Scientist: The target is UPF0311 protein BL253_21985 from Pseudofrankia asymbiotica, and its site spans strands, loops and a helix. The binder is a nanobody, numbered sequentially along its chain.

Target: MRGAVAVRLLEPELAFAFEAQVRIAEPVQVTREPEELRFIPITGGVVTGPRLNGEVLPYGGDWAATRRGETTLDARYLLRADDGGIIDVHNRGIGYVGPEAMERLRAGEPLNEANFYFRTSPVFRTDAPAHTWLTSTVFIGMARREDGMVCIRFFALS

Starting binder: QVQLQESGGGLVQPGGSLRLSCAASGDISSVNLLGWYRQSPGKQRELVATIDFDGKTKHVYSVKGRFTISRENAKNAWYLQMNSLKPEDTGVYYCHAWSLFYGDSWGQGTQVTVSS

Predicted starting complex, target first:
Amino acid sequence: MRGAVAVRLLEPELAFAFEAQVRIAEPVQVTREPEELRFIPITGGVVTGPRLNGEVLPYGGDWAATRRGETTLDARYLLRADDGGIIDVHNRGIGYVGPEAMERLRAGEPLNEANFYFRTSPVFRTDAPAHTWLTSTVFIGMARREDGMVCIRFFALS
Amino acid sequence: QVQLQESGGGLVQPGGSLRLSCAASGDISSVNLLGWYRQSPGKQRELVATIDFDGKTKHVYSVKGRFTISRENAKNAWYLQMNSLKPEDTGVYYCHAWSLFYGDSWGQGTQVTVSS
């Protein structure tokens, strides 16, 4: 009798797709205790990458909630691709600065992407023909802060 | 970026006290780290004390027991209570804030002079 065919299990692989450089403005405080909730307005930005290029539209924001030093990100905004296609973004994530990074910060040392956890799990929606691959792919985002911007590199899980 | 403004510096005799205040232009509740730094004549800016989001404080050894950092989120402010001041505490004191979304913010500085 033949046994079951051995199935090779796939290893997850991530491929860089595009980066959104999201300009942000002064937050609006919603709650303070026991969980701080703030709305962070999005004022525009740029999208660049091998699979998508365009702009971030200025009509969205991030409902960022912080409790005990951990921030939950919950951003909603739109992208406009260079071909005019509109893409809805719902980008949730987690941001925090651990003890080692806090000590570097106290010492006046610069922080970079390796010094904090700033990761997202975006969902994209669009019916623009050239961009529907966004709706059938799982992504992760690698976020970082740059002067006046939150920059997220989006990686497609293959 | 939050804009920061220090106040409360001045001239004081050794053994005296001062209270520095930092007023922020925006909400500080979720700012990851708030602090006070100082720059003595001829030296680099150095840490004095920090207070994080959870209210955990750290003070450098040279000021432990004499200085106390505190925060008042409702007023978007934090403070440095400086007691038992010594001449070596003389310098320009800067308030500082760091947050994940907005990075570093610094005040312009306030002079503290301790002289007999």
């Amino acid at each position: 009798m033949r046994g079951a065919v051995a199935v090779r299990l796939l290893e997850p692989e991530l491929a860089f797709a595009f980066e959104a450089q999201v300009r942000i403005a002064e937050p609006v405080q919603v709650t303070r205790e026991p969980e701080e909730l703030r709305f962070i307005p999005i004022t525009g930005g740029v999208v660049t990458g091998p699979r998508l290029n365009g702009e971030v539209l200025p009509y969205g924001g991030d409902w960022a909630a912080t409790r005990r030093g951990e921030t939950t990100l919950d951003a909603r905004y739109l992208l406009r691709a260079d071909d005019g296609g509109i893409i809805d973004v719902h980008n949730r994530g987690i941001g925090y600065v651990g003890p080692e990074a806090m000590e570097r910060l106290r010492a006046g040392e610069p922080l970079n992407e390796a010094n904090f956890y700033f990761r997202t799990s975006p969902v994209f929606r669009t019916d623009a023909p050239a961009h529907t691959w966004l709706t059938s792919t799982v992504f992760i985002g690698m976020a970082r802060r740059e002067d006046g911007m939150v920059c997220i590199r989006f990686f497609a899980l293959s | 970026q939050v804009q920061l403004q220090e106040s409360g510096g001045g001239l004081v005799q050794p053994g005296g006290s001062l209270r520095l205040s930092c007023a922020a232009s925006g909400d500080i509740s979720s700012v990851n780290l708030l602090g006070w730094y100082r720059q003595s004549p001829g030296k680099q800016r150095e840490l004095v004390a920090t207070i994080d989001f959870d209210g955990k404080t750290k003070h450098v050894y040279s000021v432990k027991g004499r200085f106390t950092i505190s925060r008042e989120n409702a007023k978007n402010a934090w403070y440095l209570q400086m007691n038992s001041l010594k001449p070596e505490d003389t310098g320009v004191y800067y308030c500082h804030a760091w947050s994940l979304f907005y990075g570093d913010s610094w005040g312009q500085g306030t002079q503290v002079t301790v002289s007999s």

Colleague: All structures and outcomes here are computed, with no experimental confirmation.

Scientist: In CDR3, binder F101 touches target I40, A64, L73, F118 and V150. Is F to L at position 101 beneficial, detrimental or neutral?

Colleague: Neutral, as predicted, so the starting design remains the baseline. Leucine keeps only L73 and F118, but binder Y102 picks up target I40, which may compensate.

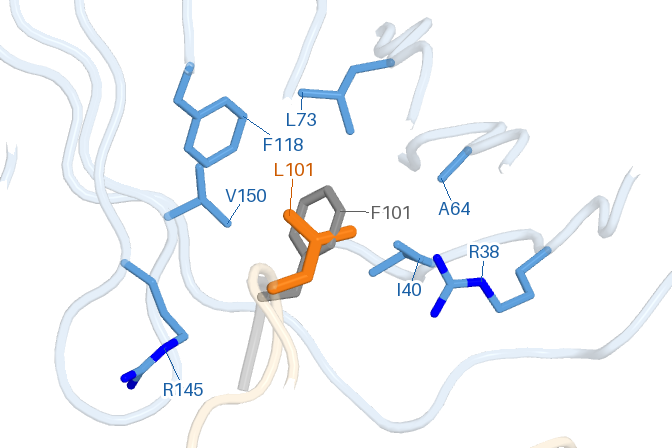
F to L at position 101, old side chain gray and new orange, with target residues including L73 and F118 in blue. These views use one predicted model apiece and draw its polar contacts as dashes; the text counts only contacts that most of the models share.

Scientist: In CDR2, binder K58 pairs with target E103 but lies against the like-charged R106. Weaker or stronger with K to Y at position 58?

Colleague: Predicted stronger, and this becomes the baseline. Tyrosine rests on target R106 and A107, while binder T50 and D52 gain contacts with R106. Removing charge repulsion while covering the arginine probably helps.

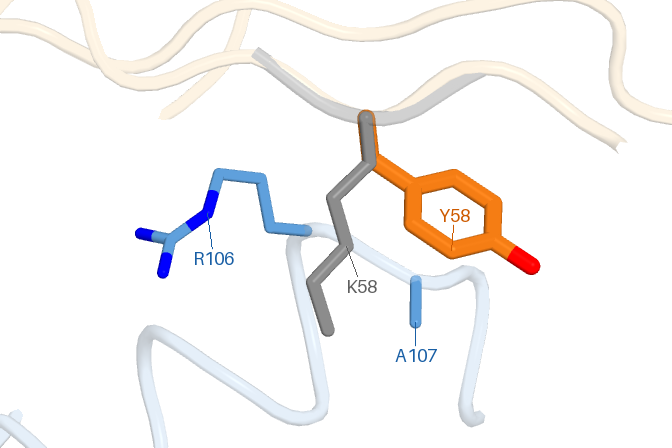
K to Y at position 58 beside target R106 and A107, with the old binder overlaid on the new pose.

Scientist: Binder T50 and K56 touch target R106, T50 also hydrogen-bonding to its backbone, while binder G103 grazes target R145. Does a mutant with T to R at position 50, K to R at 56 and G to D at 103 outperform the baseline?

Colleague: No, it is predicted to underperform. D103 gains a salt bridge to R145, and R50 bonds to the backbone of target L105 instead. Both new arginines touch R106, suggesting repulsion, though no edit is isolated.

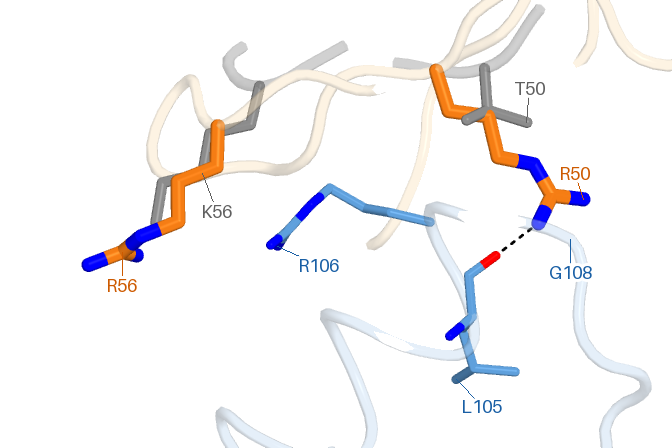
T to R at position 50 and K to R at 56, near target L105 and R106.

Scientist: Binder N32 skims target V97 and M102, T50 holds target R106, and L100 sits against target G95, Y96, F116 and F118. Do N to S at position 32, T to R at 50 and L to N at 100 improve binding?

Colleague: No, predicted binding is far worse, with no reliable placement of the binder. Polar asparagine may suit that aromatic patch poorly, but the edits cannot be separated.

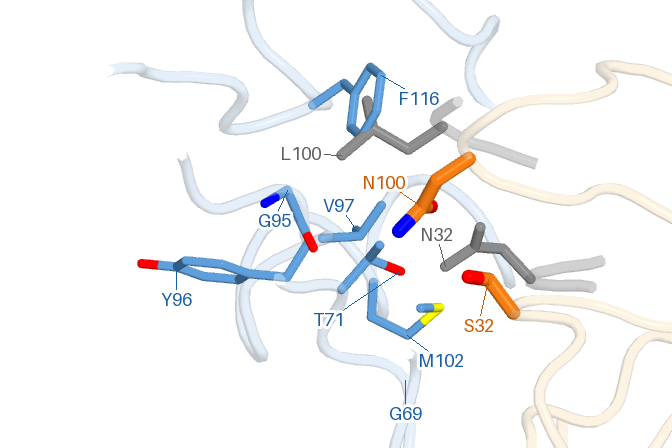
L to N at position 100 and N to S at 32, with target G95, V97, M102 and F116.

Scientist: Binder T50 and D52 engage target R106, D52 through a salt bridge, while F101 meets target L73, F118 and R145. How would you label T to V at position 50, D to G at 52 and F to E at 101 together?

Colleague: Severely detrimental in the prediction, and the binding arrangement becomes uncertain. Losing polar partners for R106 and putting charge on a hydrophobic surface could both contribute.

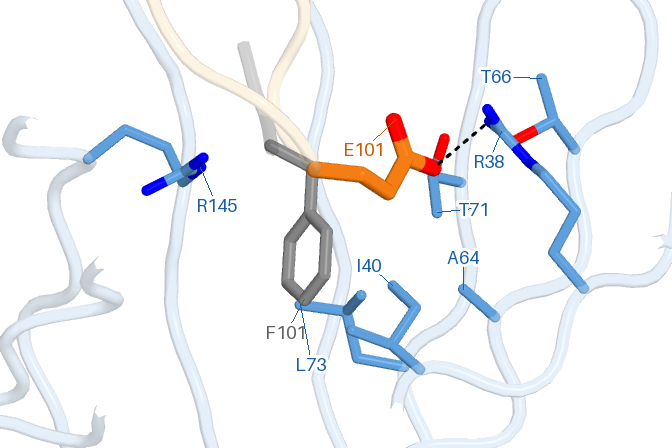
F to E at position 101, with target I40, L73 and R145.

Scientist: Binder L100 lies on target G95, Y96, F116 and F118. Weaker or stronger with L to V at position 100 alone?

Colleague: Far weaker, by prediction. Valine only brushes target V97 and R145. It is still hydrophobic, so leucine's reach and shape probably matter.

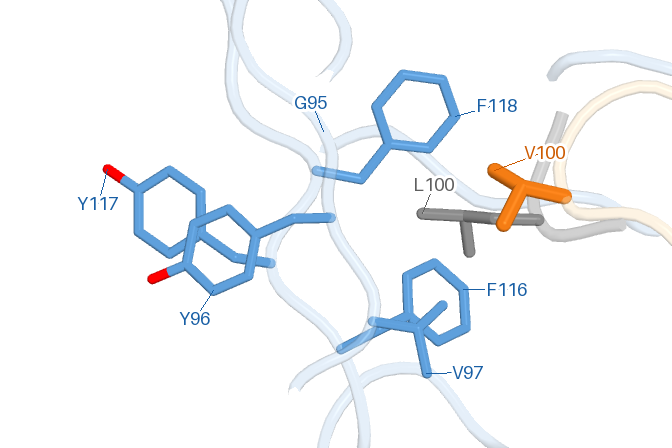
L to V at position 100, with target G95, F116 and F118.

Scientist: Binder D52 forms a salt bridge with target R106. Does D to N at position 52 outperform the baseline?

Colleague: No, it is predicted to fall far short. Asparagine touches target M102 instead, and binder L33, T50 and K56 lose contacts with R106. The negative charge seems to organize this cluster.

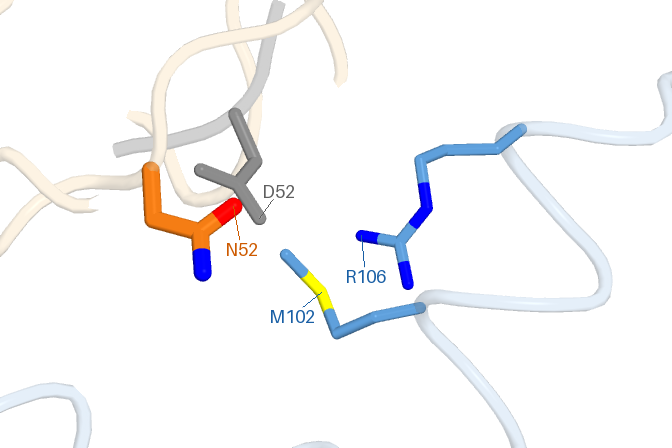
D to N at position 52, beside target M102 and R106.

Scientist: Binder Y58 covers target R106 and A107. Does Y to D at position 58 make it bind better?

Colleague: No, modelled binding is worse. Aspartate hardly reaches R106, and binder T50 loses its hydrogen bond there. An opposite charge apparently cannot replace the ring's packing.

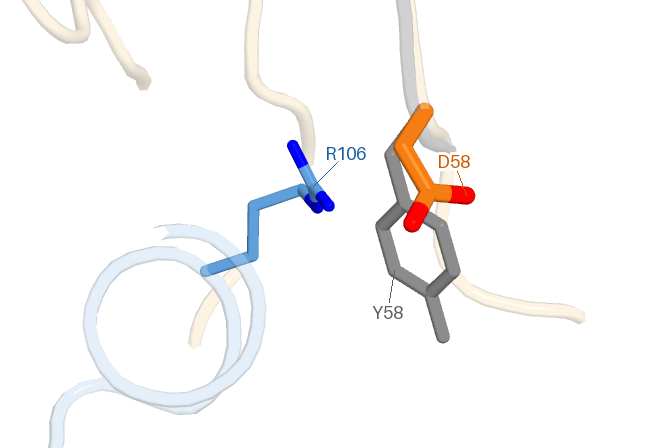
Y to D at position 58 near target R106, with the old binder overlaid on the new pose.

Scientist: Binder G103 just grazes target R145. Is G to Q at position 103 beneficial, detrimental or neutral?

Colleague: Predicted neutral, so glycine stays. Glutamine only skims target R145 and G148, probably too lightly to matter.

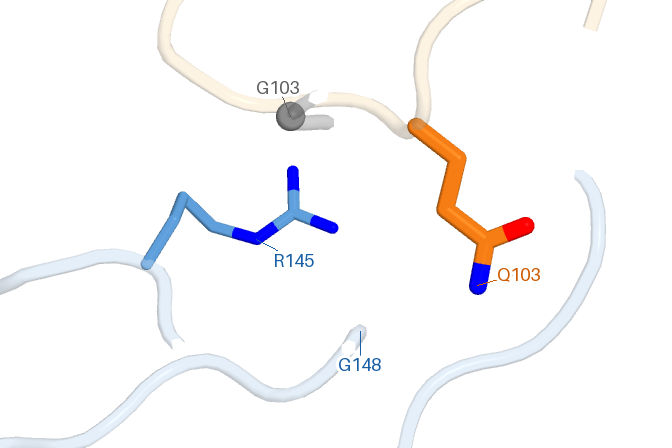
G to Q at position 103, near target R145 and G148.

Scientist: In the baseline carrying Y58, binder F101 touches target L73 and F118, and its backbone bonds to target R145. Weaker or stronger with F to L at position 101 here?

Colleague: Stronger in this prediction, and the edit is kept. Leucine retains L73 and F118, and binder Y102 regains a hydrogen bond to the backbone of target A25, lost when Y58 arrived. That recovery might explain why a previously neutral edit now helps.

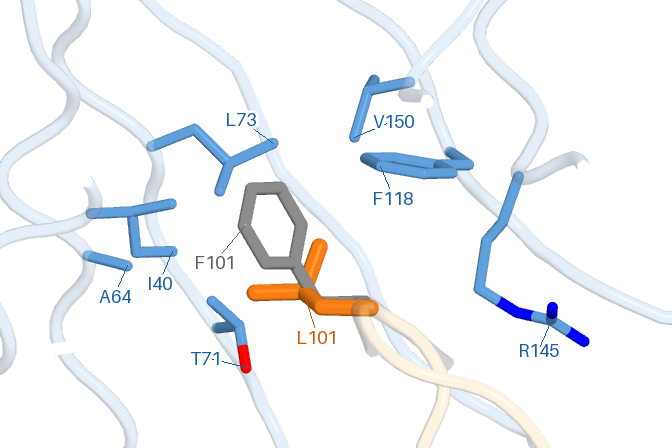
F to L at position 101, with target L73, F118 and R145.

Scientist: In CDR1, binder L33 nestles against target helix residues M102, L105 and R106. Does L to F at position 33 beat the baseline?

Colleague: No, it underperforms badly in the prediction. Phenylalanine touches the same residues, but binder T50 loses its hold on R106. The larger ring may disturb the fit against the helix.

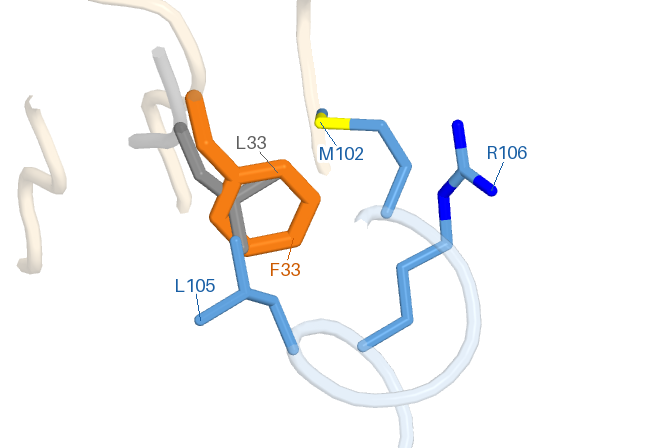
L to F at position 33, with target M102, L105 and R106.

Scientist: Binder N32 brushes target V97 and M102, D52 pairs with target R106, and Y102 contacts target I24, A25, P27 and I40. Do N to V at position 32, D to Y at 52 and Y to V at 102 improve binding?

Colleague: No, expected binding drops sharply, and no dependable pose emerges. Losing D52's charge could suffice, given the asparagine mutant, but the other edits may contribute.

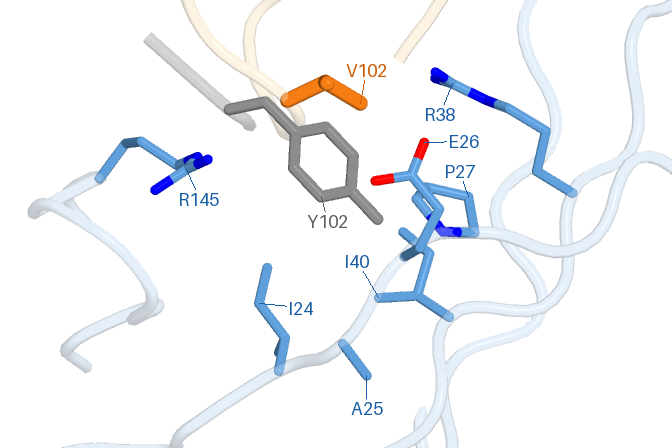
Y to V at position 102, with target I24, A25, P27 and I40.

Scientist: Binder S29 lightly touches target E33 and E36, as N32 does target V97 and M102, and S99 target R145. Which label fits S to Q at position 29, N to E at 32 and S to E at 99?

Colleague: Beneficial, by prediction, and all three join the baseline. Binder Q29 bonds to the backbone of target R32 and lies against E36. Binder E32 meets target M102, and E99 forms a salt bridge with target R38. Longer side chains plausibly close gaps, though none earns individual credit.

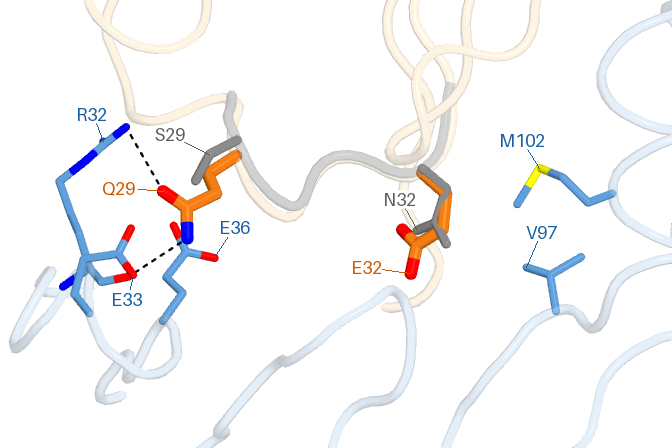
S to Q at position 29 and N to E at 32, with target R32, E36 and M102.

Scientist: Binder D52 now touches target M102 as well as pairing with R106. Weaker or stronger with D to N at position 52 on this baseline?

Colleague: Again predicted far weaker. Asparagine hydrogen-bonds to R106, but binder T50 and K56 lose contacts there. A neutral hydrogen bond seems a poor substitute for the salt bridge.

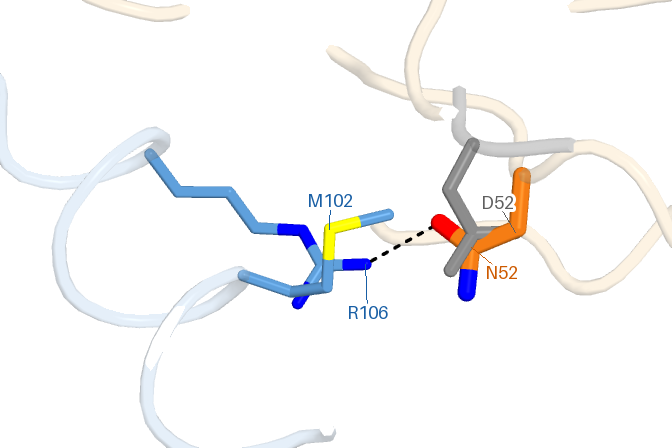
D to N at position 52, with target M102 and R106.

Scientist: Binder Y102 rests on target I24, P27 and I40 and bonds to the backbone of A25. Does Y to F at position 102 outperform the baseline?

Colleague: No, they are predicted to perform alike, so tyrosine stays. Phenylalanine keeps the packing and loses the A25 bond, while its backbone bonds to target R145. The ring probably matters more than the hydroxyl, so the A25 bond is at best a partial explanation for L101's gain.

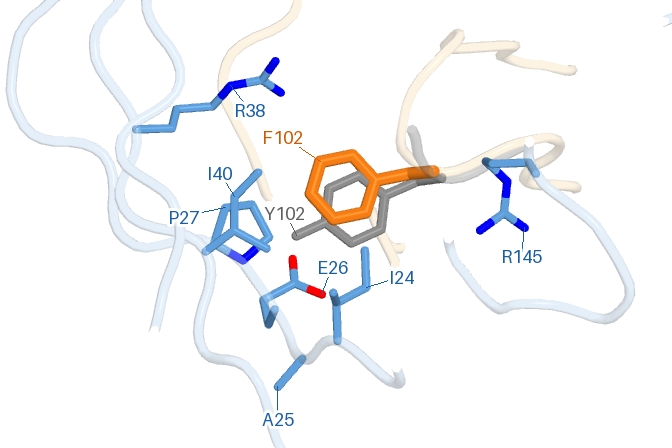
Y to F at position 102, with target I24, A25, P27 and I40.

Scientist: Which design is best overall?

Colleague: The one carrying Q29, E32, Y58, E99 and L101, predicted to be far better than the start, with a confidently modelled interface.

Final binder: QVQLQESGGGLVQPGGSLRLSCAASGDIQSVELLGWYRQSPGKQRELVATIDFDGKTYHVYSVKGRFTISRENAKNAWYLQMNSLKPEDTGVYYCHAWELLYGDSWGQGTQVTVSS

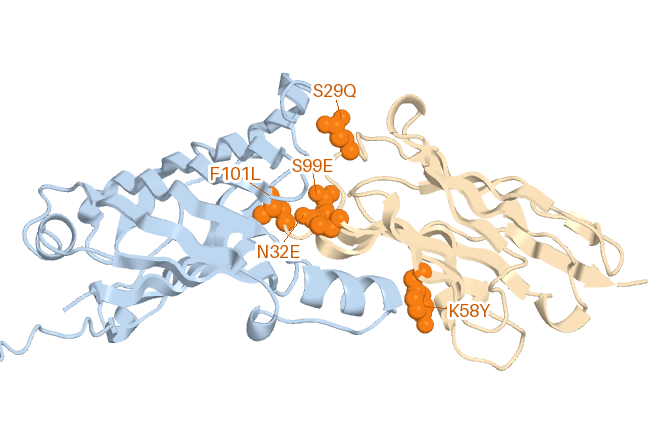
The final complex, target pale blue and binder pale orange, with side chains that differ from the start as orange spheres.

Scientist: What does this target want from a binder?

Colleague: The predictions favor surrounding target R106 with a negative charge at binder position 52, tyrosine at 58, threonine at 50 and leucine at 33. On the hydrophobic strands they favor leucine at binder position 100, leucine at 101 once Y58 is present, and an aromatic ring at 102. Longer polar or acidic side chains at 29, 32 and 99 help as a group.

They disfavor neutralizing position 52, shortening 100, enlarging 33 or putting aspartate at 58. Extra positive charge near target R106, and polar replacements at binder positions 100 or 101, also look unfavorable, though that evidence comes from combined edits.